Q: The target is a PAS domain-containing protein from Eubacteriales.

Target sequence: MNDRLFCQIIDFFPYPIAIFTPQYNITLVNRAFETEIRRYALDPGNEAIRILLYKITDMQLATGVTRVFAGDTFFLEDLKNPFAMFSGITKQSATQPDRFHKAVIFPLSADNKRITHGVIVFMP

Starting minibinder: MLSEEELEEKYEIFAEFMGRERAAEFLSLYEEAVRRGDLEEAREISSFLTALAAALEAYRRRRRR

Predicted starting complex, target first:
Amino acid sequence: MNDRLFCQIIDFFPYPIAIFTPQYNITLVNRAFETEIRRYALDPGNEAIRILLYKITDMQLATGVTRVFAGDTFFLEDLKNPFAMFSGITKQSATQPDRFHKAVIFPLSADNKRITHGVIVFMP
Amino acid sequence: MLSEEELEEKYEIFAEFMGRERAAEFLSLYEEAVRRGDLEEAREISSFLTALAAALEAYRRRRRR
């Protein structure tokens, strides 16, 4: 996957996007995602962002990020604090209203043979 | 490779979410890759555009409920 190309593509999208591996490492994010994470994190210099499965309290979200690698797409609604699953998030902004209550999680194949990444798009 | 019809369909769904100008800019990255003859890059972009458009169409249907 050409990360520089995908960075350009997803930066045009106004809603947060994160692309993750089967090991739950975040390999790409767009500017909307970075903006949203800054509302929750105090350290903008985090080099590695991960999805921390043990922090996911919503069962549909947990199912989506795990089963996307089986090839399914998931449409999630009524999410509460969905950014809490990412590493480096503090509880300092827990009192702020959530901006994004919906998400779509879908698979991506960089080699056109196997699912190599999951994509999550957050929506209001 | 996306046909002209497929590009127009994706443009319409993207424009609904980001507006016409940004949707056109979004799709121009695919068109530039095709113009350069970079078939692998164009295939990667088209695969992502297709998946994202399908996801946005499904989200739009759920919003109508």

A: All structures and effects here come from prediction, and none is confirmed by experiment.

Q: The first mutant makes the binder replacements K10A, E57K and A58L. Of these, only A58 touches the target, at F75. What happens?

A: Predicted binding is essentially unchanged, so the starting design stays. L58 still meets F75, and the other two make no lasting contact.

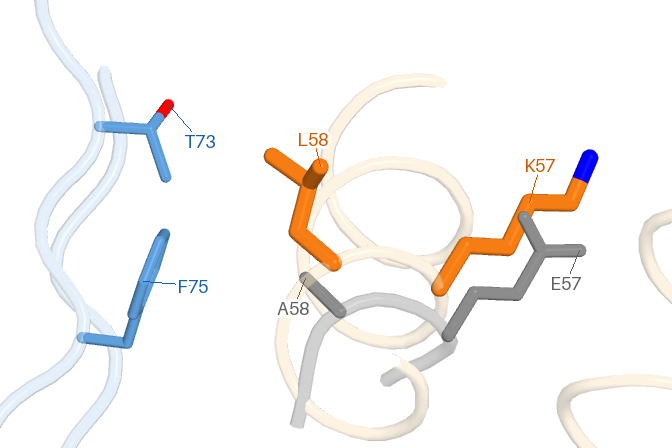
A58L and E57K near target T73 and F75, with old side chains gray, new ones orange and target residues blue. Throughout, dashed lines are the polar contacts of just the one model drawn; the text follows the consensus of the predictions, so the two can differ.

Q: What about R36E and E40R, where neither old residue holds a contact?

A: Computed binding goes up, making this the best design so far. R40 forms a salt bridge with the target's D3, the likely gain, since E36 makes no steady contact.

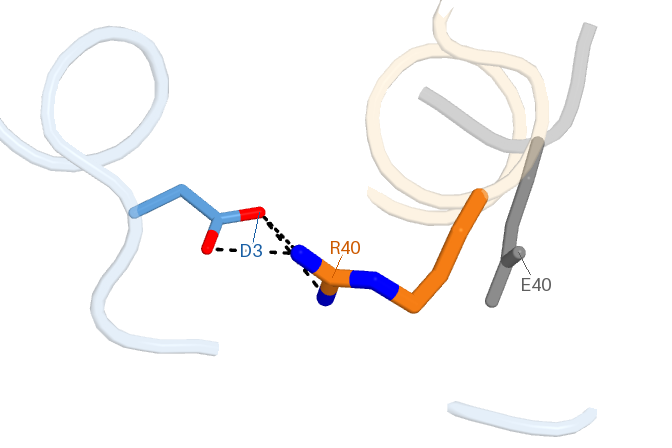
E40R beside target D3.

Q: Next are R22K and Y59R. R22 grazes target F12 and P14; Y59 rests against F75, K102, V104 and M123.

A: Predicted binding is reduced. R59 gives up that packing and puts a positive charge near the target's K102, probably causing repulsion. K22 loses touch.

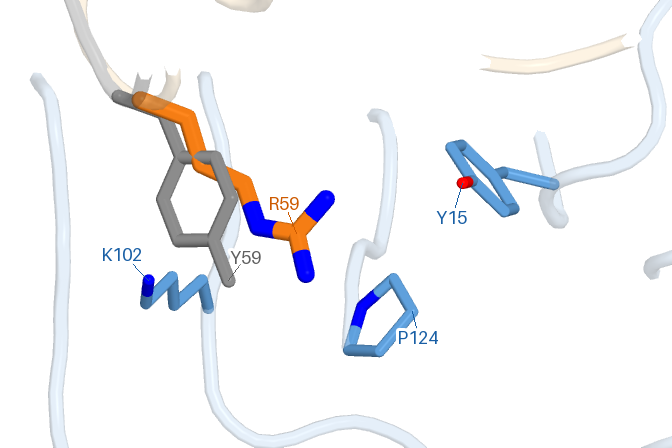
Y59R near target Y15, K102 and P124, with the old binder overlaid on the new pose.

Q: And R43Q, E44L and A55V? R43 brushes target N112, E44 lies near the similarly charged D3, and A55 touches F106.

A: This is a better predicted binder, and all three carry forward. L44 nestles against target D3, F6, L108 and A110, V55 adds V104, and Q43 still brushes N112. Trading repulsion for hydrophobic contact plausibly helps. Binder E36 also pairs with target R4.

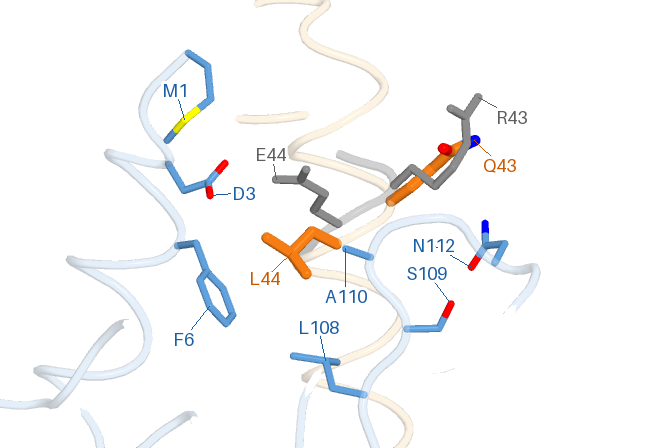
E44L and R43Q among target D3, F6, L108, A110 and N112.

Q: Take R40E, L44E and E57K. R40 pairs with target D3, L44 fills the patch around F6, and E57 touches nothing.

A: Computed binding goes down. The salt bridge disappears, E44 only skims the target, and K57 makes no contact. Acids seem poorly suited to lie beside D3 and its hydrophobic neighbors.

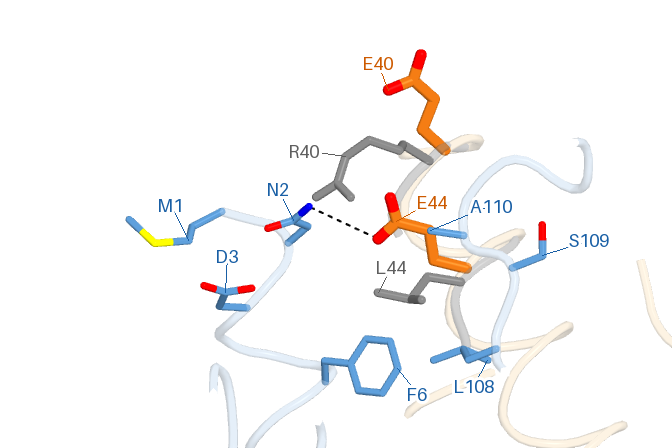
L44E and R40E near target D3, F6, L108 and A110.

Q: How do M18W, F26H and F48I fare? M18 contacts target F13 and P14; F26 contacts I9 and F12; F48 contacts F6, I10 and F106.

A: Predicted binding is sharply reduced, and the binder cannot be placed reliably. Shrinking the central F48 may leave a cavity, but any of the three could be responsible.

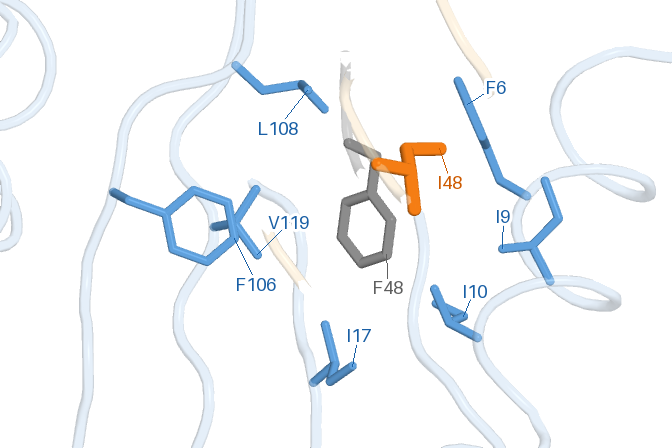
F48I among target F6, I9, I10, F106 and L108.

Q: Now L29I, V55R and R62Q. L29 lies against target Q8, I9 and F12, V55 against V104 and F106, and R62 against F75.

A: The mutant is a poorer predicted binder. I29 keeps its partners and adds target L5, while R55 hydrogen-bonds to T73. However, R55 brings charge onto a hydrophobic surface and Q62 leaves F75, either of which may cost more.

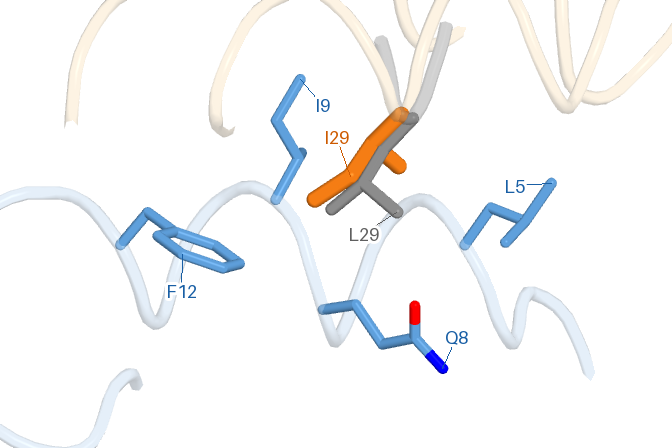
L29I against target L5, Q8, I9 and F12.

Q: What of S47N and A58E? S47 lightly touches target L108 and N112, and A58 meets F75.

A: Predicted binding is improved, giving a new best design so far. N47 hydrogen-bonds to target N112 and the S109 backbone, probably because its amide reaches farther than serine's hydroxyl. E58 stays against F75.

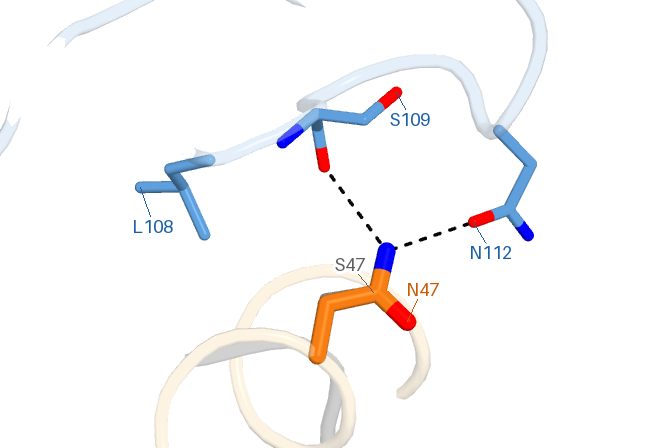
S47N beside target L108, S109 and N112.

Q: Consider I45M, E58G and Y59I. I45 touches target L5 and F6, and E58 touches F75. Y59 meets K102 and M123 and hydrogen-bonds to the P124 backbone.

A: Computed binding falls, although M45 adds target I9. I59 keeps hydrophobic contacts but loses the hydrogen bond and K102. G58 nearly leaves F75, and glycine may also loosen the helix.

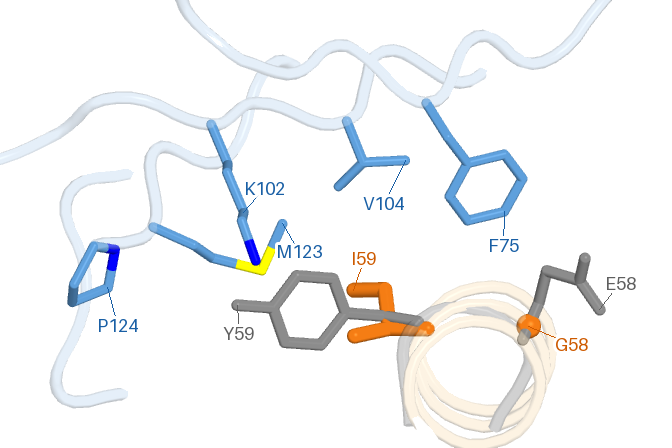
Y59I and E58G near target F75, K102, V104, M123 and P124.

Q: Then L44W, N47D and Y59F? L44 covers the target's F6 patch, while N47 and Y59 hydrogen-bond to its loops.

A: Predicted binding is about the same, so nothing is kept. Those hydrogen bonds and binder R40's salt bridge vanish, but W44 reaches target S109 and H117, perhaps compensating. F59 retains K102 and M123, suggesting the ring matters more than the hydroxyl.

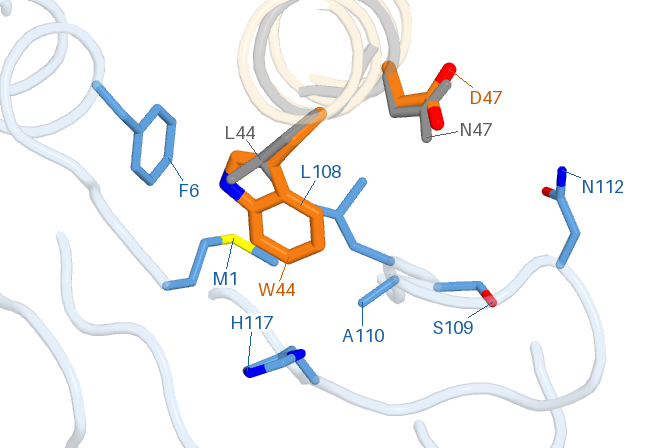
L44W and N47D near target F6, L108, S109, N112 and H117.

Q: What follows from R22L, N47S and R62V? R22 lies on target F12 and bonds to its backbone, N47 bonds to S109 and N112, and R62 leans on F75.

A: Predicted binding is reduced. L22 and S47 lose those hydrogen bonds, and V62 leaves F75. Shorter side chains probably give up useful reach.

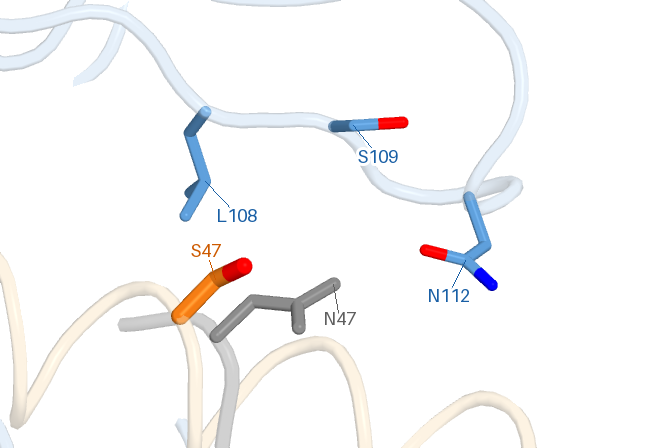
N47S near target L108, S109 and N112.

Q: And R22K with F26K? R22 holds target F12, while F26 covers I9 and F12.

A: Computed binding drops. K22 hardly reaches F12, and K26 leaves it, though it contacts I9 and bonds to that residue's backbone. Lysine may fit this hydrophobic face poorly.

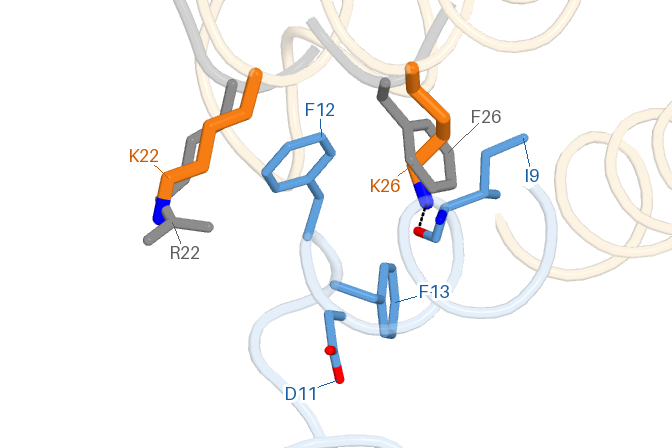
F26K and R22K near target I9, D11, F12 and F13.

Q: Next come F17M, L44F and V55I. F17 skims target F13, P14 and Y15; L44 touches D3, F6, L108 and A110; V55 touches F75, V104 and F106.

A: This is a much poorer predicted binder. M17 settles against target F13 and Y15, and I55 keeps valine's partners. With F44, binder positions 40, 41 and 44 all lose target D3. The earlier W44 mutant also lost the salt bridge without harm, so the contacts don't explain a drop this large.

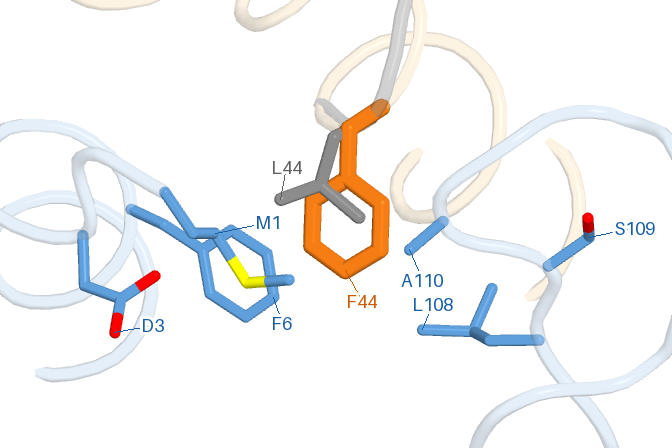
L44F near target D3, F6, L108, S109 and A110.

Q: How about M18L, R40N and R62M? M18 meets target F13 and P14, R40 pairs with D3, and R62 rests on F75.

A: Predicted binding is reduced. L18 and M62 keep the same partners, so neutral N40's loss of the salt bridge is the likeliest cause.

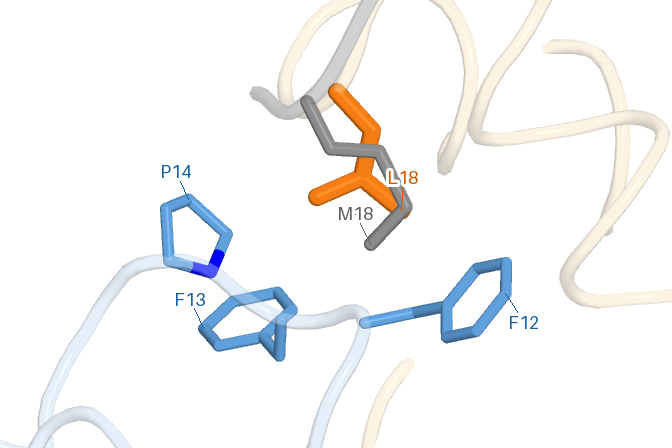
M18L beside target F12, F13 and P14.

Q: Take A33Y, E41I and Y59I. A33 grazes target L5, E41 hydrogen-bonds to the backbone of R4, L5 and F6, and Y59 contacts K102, M123 and P124.

A: Computed binding goes down, even though Y33 gains contact with L5. I41 cannot make glutamate's hydrogen bonds, which probably cap the start of the target's helix. I59 again loses K102 and P124.

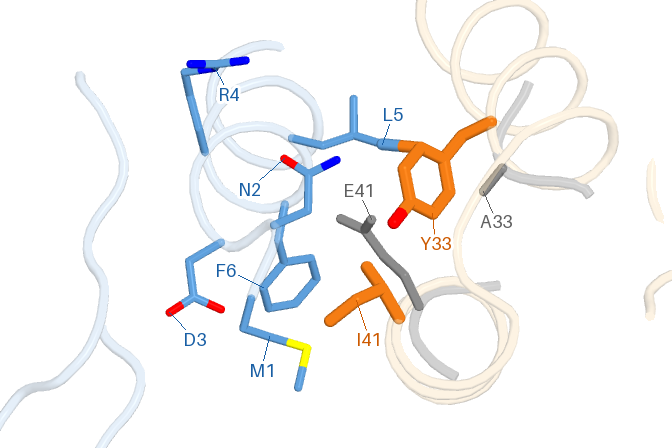
E41I and A33Y near target D3, R4, L5 and F6.

Q: What about Q43D, N47T and E58Y? Q43 touches target N112, N47 bonds to S109 and N112, and E58 meets F75.

A: The mutant is a poorer predicted binder. D43 hydrogen-bonds to N112, but T47 loses asparagine's bonds, a plausible cost. Y58 stays on F75, while binder R62 shifts from there to pair with target E77.

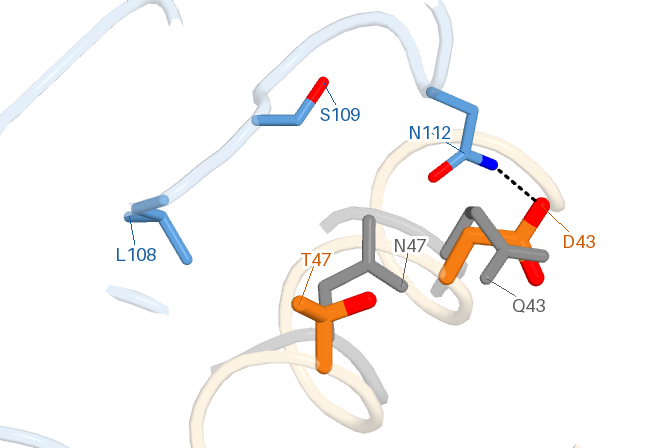
N47T and Q43D near target L108, S109 and N112.

Q: Now M18I, F26A and A53S. M18 contacts target F13 and P14, F26 contacts I9 and F12, and A53 has no partner.

A: Predicted binding is improved, and this becomes the best design so far. I18 keeps methionine's partners, A26 makes only light contact, and S53 makes none. Binder F14 now meets target F13, and binder F17 meets Y15. Removing the ring may let the first helix settle closer, though no replacement is isolated.

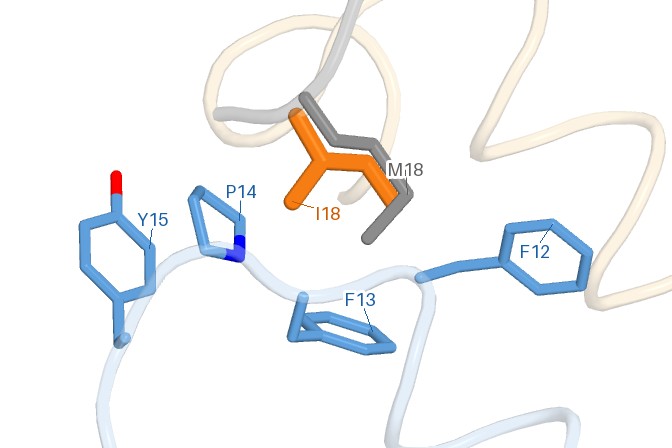
M18I near target F12, F13, P14 and Y15.

Q: And E25A, L52M and E57R? E25 touches target F12, L52 touches F13 and F106, and E57 has no partner.

A: Computed binding goes up, and all three are kept. Flexible M52 also reaches target V121, perhaps filling the hydrophobic groove better. A25 stays on F12 without a charge, and R57 makes no steady contact.

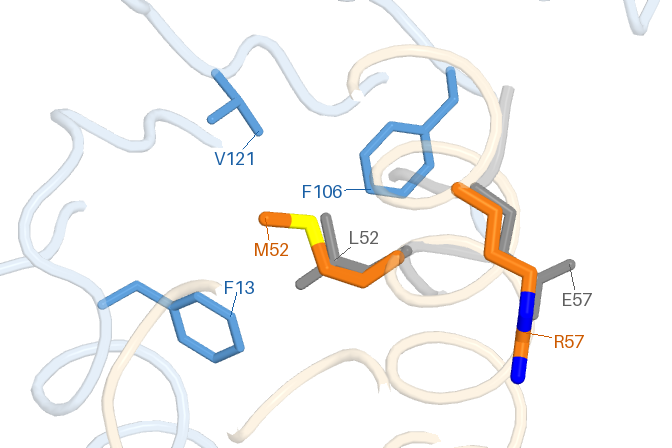
L52M and E57R near target F13, F106 and V121.

Q: Which design is best overall?

A: That last mutant, a far better predicted binder than the start, with a confidently modelled interface.

Final sequence: MLSEEELEEKYEIFAEFIGRERAAAALSLYEEAVREGDLREAQLISNFLTAMSAVLREYRRRRRR

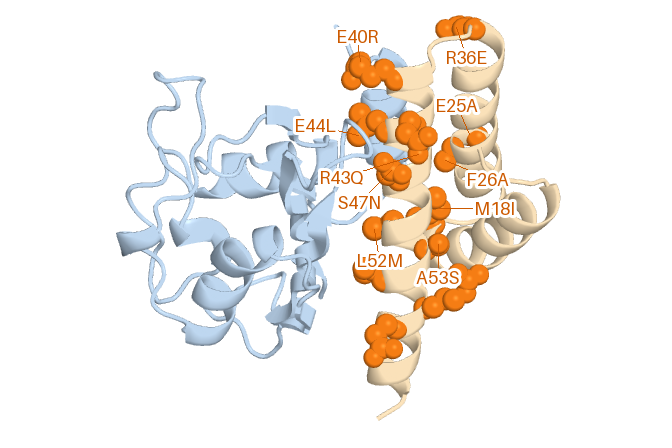
The final complex, with the target pale blue, the binder pale orange and side chains changed from the start as orange spheres.

Q: What does this target want from a binder?

A: The predictions favor a hydrophobic face on the binder's third helix, with L44, I45, F48, M52 and V55 covering target F6, I9, I10, F13, V104 and F106. Binder I18 and L29 cover target F13 and F12, and alanine suffices at 25 and 26.

Around that core they favor arginine at 40 for target D3, glutamate at 41 for the helix backbone, asparagine at 47 for the S109 loop, and an aromatic ring at 59 for K102 and M123. Arginines at 22 and 62 appear worth keeping against target F12 and F75.

They disfavor acids at binder 40 and 44, positive charge at 26, 55 and 59, and serine or threonine at 47. Since replacements came in groups, each preference remains an inference.